Student: The target is a molybdenum cofactor biosynthesis protein from Streptomyces.

Target sequence: MSQVEVRRHLGIVGDRYFAQPAHRDASVTIMAVESLPLGINPSVDLRQTRRNILLRGVDIDSYIGWVIELDSGNGPVALGVNRAARPCAWMDAVIGPGAQRALRGKGGVRCTPLSNGVIQVGKARFRVVEQLISGNAASRRRHS

Starting minibinder: QPDLNAGADGSPYIFISNDLPALPPEERAEMKRMVREQGPEFVDEDEIQDLADDNDEEIAALLA

A model of the two together, with the target as the first chain:
């Protein structure tokens, strides 16, 4: 598929997490292409990562706690980068032994879309907008 | 498999995964077995929540 529709606070249309309240802080996942465990499996299928978006040329794991924008030609989409997407033991099963460990600390990020738009395959502009406001992150902490 | 070097000129570049549908039932069951056997620390919290959404009370208890 060459593009996805992103809806503010809901995620990606057609994605398993779309409009799921329990996943609102995790409804869009982005992983760096550079983090792909090609040493474990040089033929890894991007679907095996279970990430929506693979982003080349940005150290995305370093932007947890920030609002970022991606603009792939259809206008900017703002995303709050909330936390790490931890590599799952399932990756060893589908990618190959050692894949989970190889992705430690670089498994990508879980985000909330803060605007509507379209993200498409191809060249994009990346921009850091601002730090996440404590109130947005704090709403989940009320369960503790 | 897309060409991961497509359009390489130093600019950011986006690829999209097709992991938008839920896992097939057999793969979901296998992932649930892994969570039960290896514990929640080996699986991302949001992945466990996705499995719990199948009305699986045992998996949901791991989020408590």
């Amino acid at each position: 598929m060459s593009q996805v529709e992103v809806r503010r606070h809901l995620g990606i249309v057609g994605d398993r997490y779309f409009a799921q309240p329990a996943h609102r802080d995790a409804s869009v996942t982005i992983m760096a292409v550079e983090s792909l465990p090609l040493g474990i499996n040089p033929s890894v299928d991007l679907r095996q990562t279970r990430r929506n978006i693979l982003l080349r040329g940005v150290d995305i794991d370093s932007y947890i706690g920030w609002v970022i924008e991606l603009d792939s030609g259809n206008g900017p989409v703002a995303l709050g980068v909330n936390r790490a997407a931890r590599p799952c033991a399932w990756m060893d099963a589908v990618i190959g032994p050692g894949a989970q460990r190889a992705l430690r600390g670089k498994g990508g990020v879980r985000c909330t879309p803060l605007s509507n738009g379209v993200i498409q395959v191809g060249k994009a502009r990346f921009r850091v907008v601002e730090q996440l406001i404590s109130g947005n992150a704090a709403s989940r902490r009320r369960h503790s | 498999q897309p060409d991961l070097n497509a359009g390489a000129d130093g600019s950011p570049y986006i690829f999209i995964s097709n992991d938008l549908p839920a896992l097939p039932p057999e793969e979901r069951a296998e992932m649930k077995r892994m969570v039960r056997e290896q514990g929640p620390e080996f699986v991302d919290e949001d992945e466990i929540q996705d499995l719990a959404d199948d009305n699986d009370e045992e998996i949901a208890a791991l989020l408590a």

All structures and binding changes here are computational predictions, not observations.

In round one, is binding up, down or flat after the binder mutations Phe15 to Trp and Glu45 to Trp?

Tutor: Flat, as predicted, so the starting design remains the baseline. On the binder's strand, Trp15 keeps the contact with target Val33 and the backbone hydrogen bond to Leu54. It also reaches target Leu46 and Arg56, without evident benefit. Trp45 finds no lasting partner.

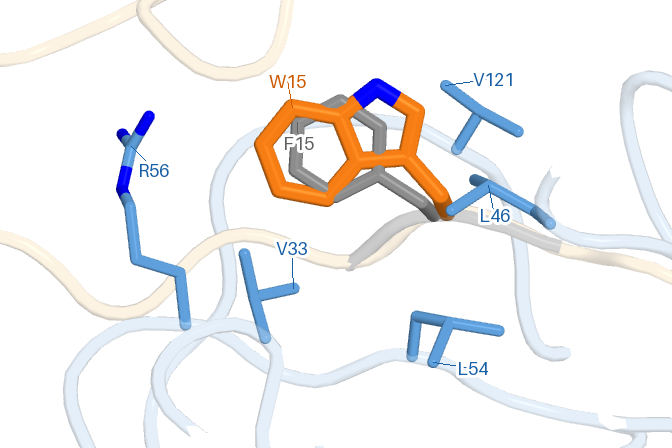
Phe15 to Trp, with the old side chain gray, the new one orange, and target residues including Val33, Leu46 and Arg56 blue. These views use one predicted model apiece and draw its polar contacts as dashes; only those that persist from model to model count as bonds in the text.

Student: What do Phe15 to Tyr and Glu47 to Phe do?

Tutor: Nothing notable; predicted binding holds steady. Tyr15 adds a hydrogen bond to target Arg56. In the binder's second helix, Phe47 trades salt bridges with target Arg16 and Arg50 for packing against Arg50 and Trp90. Neither mutation is kept.

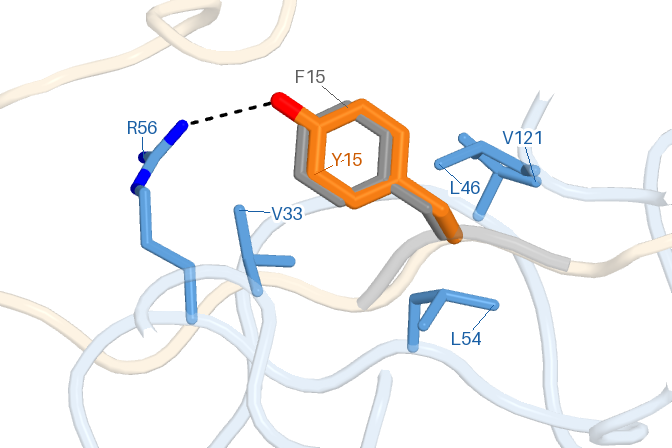
Phe15 to Tyr beside target Val33, Leu46 and Arg56.

Student: True or false: Glu30 to Val with Asp44 to Trp binds less tightly than the baseline.

Tutor: False; modelled binding is roughly equal, and the baseline stands. Val30 still touches target Trp90. Loop residue 44 gives up target Arg86 and its salt bridge to Arg110, but meets Met91, a nonpolar contact that may compensate.

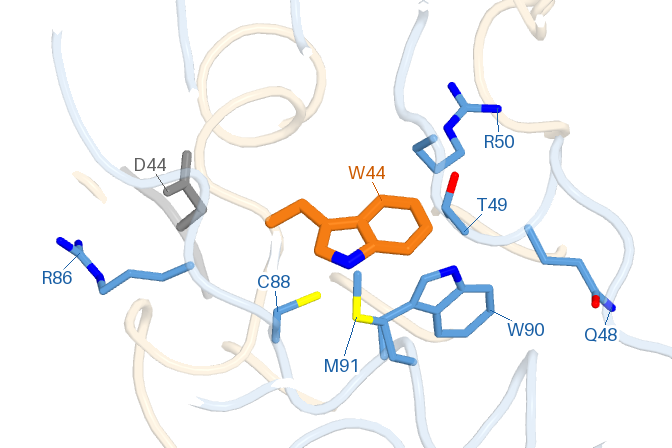
Asp44 to Trp with target Arg86, Trp90 and Met91.

Student: What happens when the binder carries Leu23 to Asp?

Tutor: Binding is predicted to improve, making this the baseline. The loop leucine merely rests against target Arg50, whereas aspartate forms salt bridges with Arg16 and Arg50. A negative charge seems to suit this positive patch.

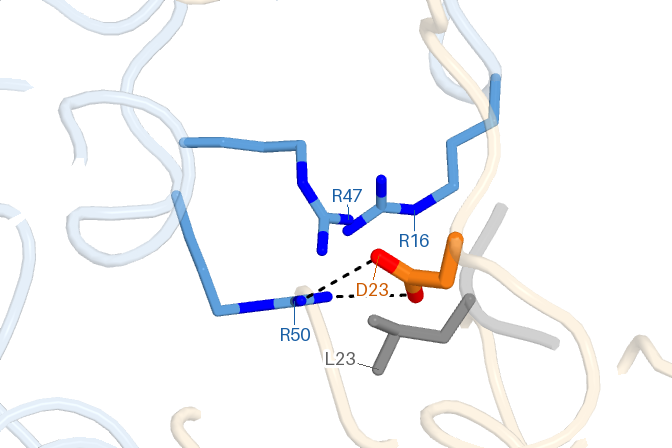
Leu23 to Asp near target Arg16, Arg47 and Arg50.

Student: Tell me whether Leu20 to Asn with Asp50 to Met leaves binding better or worse.

Tutor: Neither; the prediction is about equal, so both are dropped. Asn20, in a loop, only grazes target Arg47. Met50, in the second helix, loses a salt bridge to target Arg16 but extends its packing to Gln20 and His23, possibly an even trade.

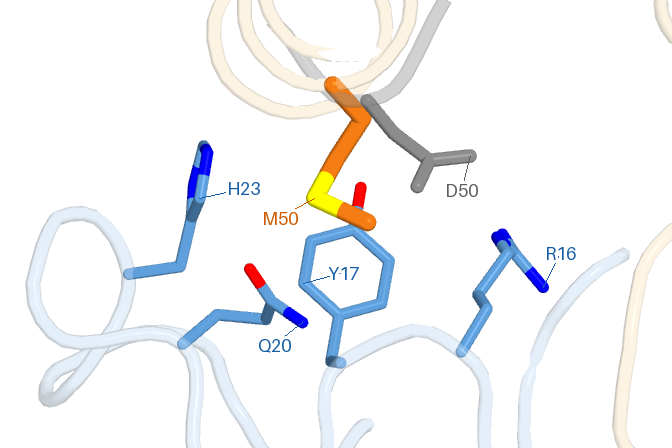
Asp50 to Met with target Arg16, Tyr17, Gln20 and His23.

Student: Could you describe how Phe15 to Thr with Glu27 to Asn fares?

Tutor: Far worse in the prediction, so the baseline stays. Thr15 retains the backbone bond to target Leu54 but no longer reaches Val33. In the first helix, Asn27 loses the salt bridge to target Arg47 and most contact with Trp90. Either shorter side chain could be responsible.

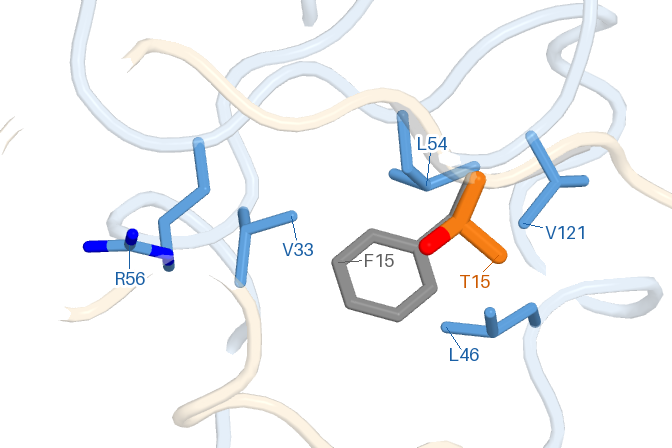
Phe15 to Thr beside target Val33 and Leu54.

Student: Up, down or flat after Ser17 to Gly and Pro21 to Val?

Tutor: Computed binding is flat, and neither loop mutation is kept. Gly17 loses contact with target Leu46 and Arg51 but preserves the backbone bond to Asn52. Binder Phe15 and Asn18 pick up the lost partners, perhaps cushioning the change. Position 21 hardly engages either way.

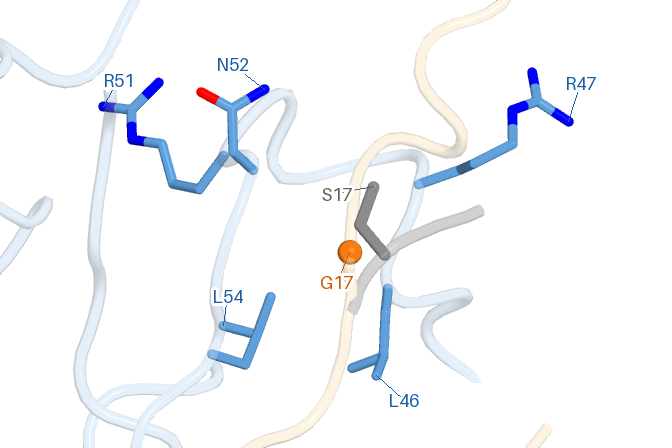
Ser17 to Gly with target Leu46, Arg51 and Asn52.

Student: What does Arg28 to Glu do?

Tutor: It weakens predicted binding and is discarded. Binder Arg28, in the first helix, lies near target Arg16, so reversing its charge might seem helpful, yet Glu28 finds no stable partner. Binder Val43 and Asp44 also lose contacts with target Arg86, but the local chemistry doesn't explain the decline.

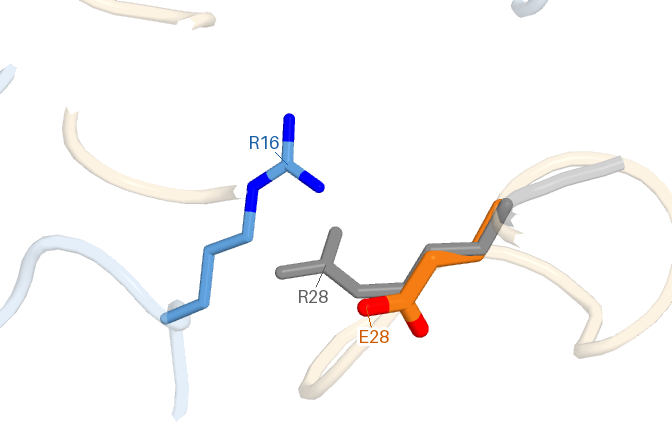
Arg28 to Glu with target Arg16.

Student: True or false: Ser11 to Thr binds less tightly than the baseline.

Tutor: False; expected binding is much the same, so serine stays. Either loop residue only brushes target Arg56, and threonine's faint contact with Lys123 apparently adds little.

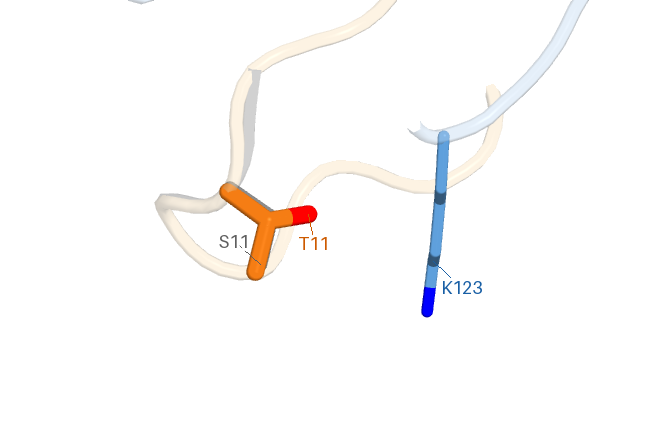
Ser11 to Thr near target Lys123.

Student: What happens with Asp19 to Asn and Val43 to Gly?

Tutor: Modelled binding improves, and both loop mutations join the baseline. Asn19, like the aspartate, only skims the target. Gly43 loses a backbone bond to target Arg86, while neighbouring binder Phe42 gains packing against target Cys88 and a backbone bond to Gln100. Glycine's flexibility may let the loop resettle, but neither mutation is tested alone.

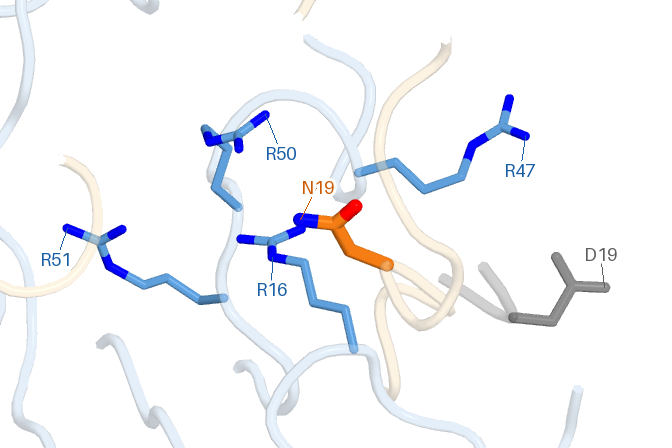
Asp19 to Asn, with the old binder laid onto the new pose, near target Arg16, Arg47, Arg50 and Arg51.

Student: Does Glu27 to Pro leave binding better or worse?

Tutor: Neither, by the prediction, and glutamate stays. Both residues lie against target Trp90, suggesting that this contact needs no charge.

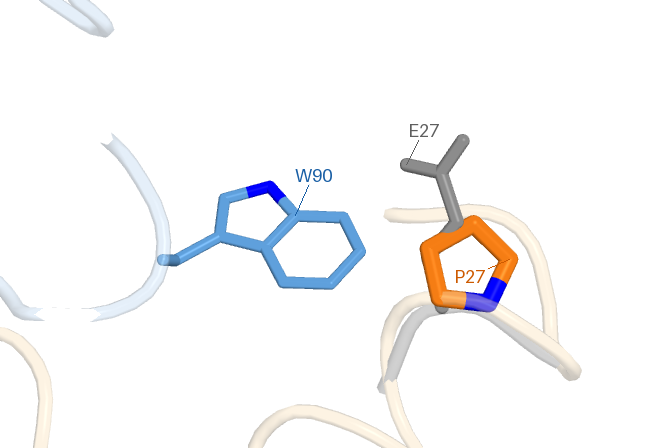
Glu27 to Pro beside target Trp90.

Student: Briefly, how does Gln49 to Leu with Asp50 to Met fare?

Tutor: It fares better in the prediction and becomes the baseline. Leu49 keeps target His23 but lets go of Ala22. Met50 spreads from target Tyr17 onto Arg16 and His23, and binder Asp46 gains a hydrogen bond to that histidine. Nonpolar packing may suit this patch, though Met50 brings no gain in its earlier pairing, so Leu49 or the changed baseline may matter.

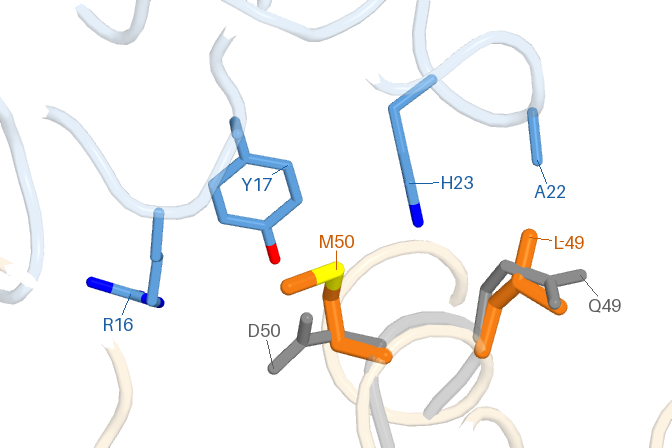
Gln49 to Leu and Asp50 to Met with target Arg16, Tyr17, Ala22 and His23.

Student: Up, down or flat after Phe42 to Ala and Asp46 to Glu?

Tutor: Flat in the model, so neither is adopted. Ala42 sheds the ring's packing against target Cys88, Ala89 and Trp90 but keeps its backbone bonds. Glu46 retains the salt bridge to target Arg83 while losing that to Arg110. New contacts, including binder Val35 against target Trp90, may offset the losses.

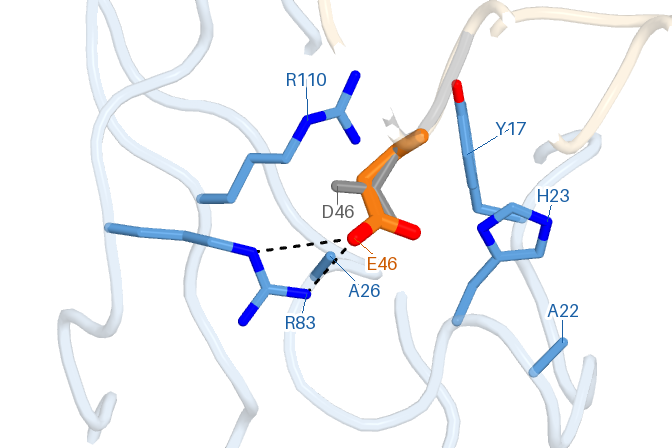
Asp46 to Glu with target Tyr17, His23, Arg83 and Arg110.

Student: What do Ile14 to Asn and Asn19 to Leu do?

Tutor: They weaken computed binding, and the baseline holds. On the strand, Ile14 nestles among target Leu70, Ile119 and Ala124. Asparagine loses that packing, despite adding a hydrogen bond to target Gln120's backbone. Residue 19 shifts from target Arg50 to Met1, Val4 and Ile12. A polar group in a greasy pocket is the likely cost, though the pairing leaves that uncertain.

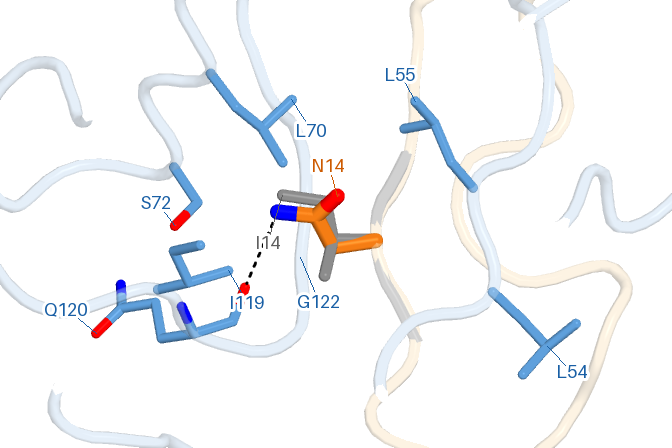
Ile14 to Asn among target Leu70, Ile119 and Gln120.

Student: True or false: Pro21 to Thr with Glu47 to Ala binds less tightly.

Tutor: False; predicted binding is roughly equal, and neither is kept. Position 21 remains peripheral. Ala47 forfeits salt bridges to target Arg16 and Arg50 and a hydrogen bond to Tyr17. The contacts don't explain why that costs so little.

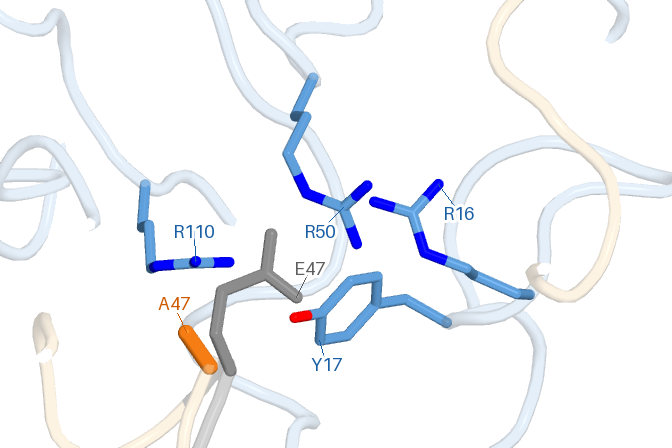
Glu47 to Ala with target Arg16, Tyr17 and Arg50.

Student: What happens with Leu20 to Asn alone?

Tutor: Binding is expected to stay level, so leucine remains. Asparagine exchanges contact with target Met1 for packing against Asp15 and a backbone bond to Arg16, apparently a fair swap.

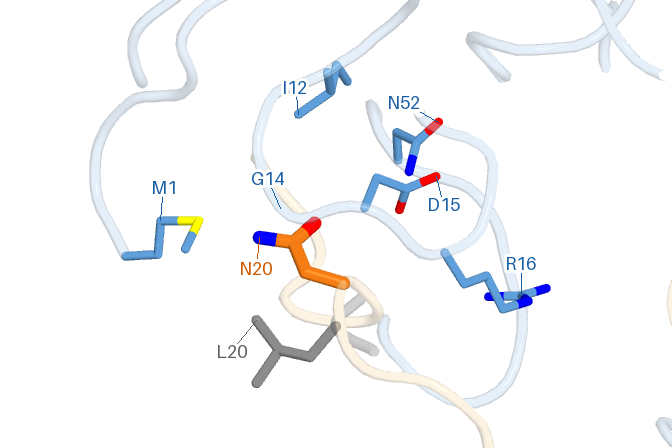
Leu20 to Asn near target Met1, Asp15 and Arg16.

Student: Which design is best overall?

Tutor: The one carrying Asp19 to Asn, Leu23 to Asp, Val43 to Gly, Gln49 to Leu and Asp50 to Met. It is predicted to bind far better than the start, with a confidently modelled interface.

Final sequence: QPDLNAGADGSPYIFISNNLPADPPEERAEMKRMVREQGPEFGDEDEILMLADDNDEEIAALLA

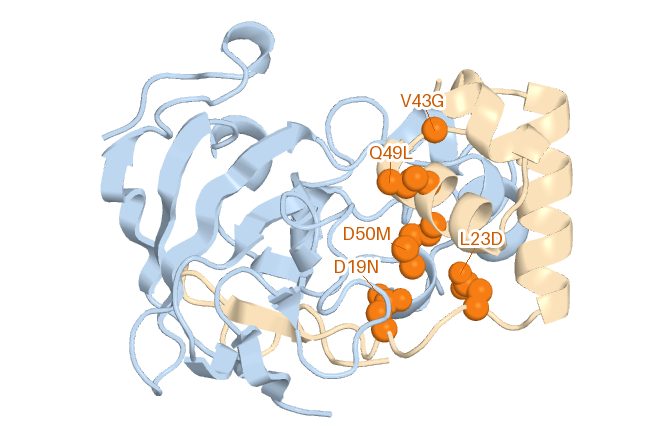
The final complex, with the target pale blue, the binder pale orange, and side chains that differ from the start as orange spheres.

Student: What does this target want from a binder?

Tutor: The predictions favor a binder segment, residues 12 to 17, that pairs its backbone with target Asn52, Leu54 and Arg56 on one side and Gly122 and Ala124 on the other. Within it, they favor hydrophobic isoleucine at 14 and an aromatic ring at 15, where Phe, Tyr and Trp all appear acceptable.

Beyond the strand, they favor aspartate at binder 23 facing target Arg50, the only gain traced to a single mutation. The first helix covers target Trp90, and binder Asp46 pairs with target Arg83 and Arg110. Binder Asn19 with Gly43 is favored as a pair, as is nonpolar Leu49 with Met50 around target Tyr17 and His23.

They argue against glutamate at binder 28 and, less certainly because the mutations come paired, against Asn14 with Leu19 or Thr15 with Asn27. Extra bulk at binder 44, 45 or 47 shows no predicted benefit, and some salt bridges, such as those of binder Glu47, appear dispensable.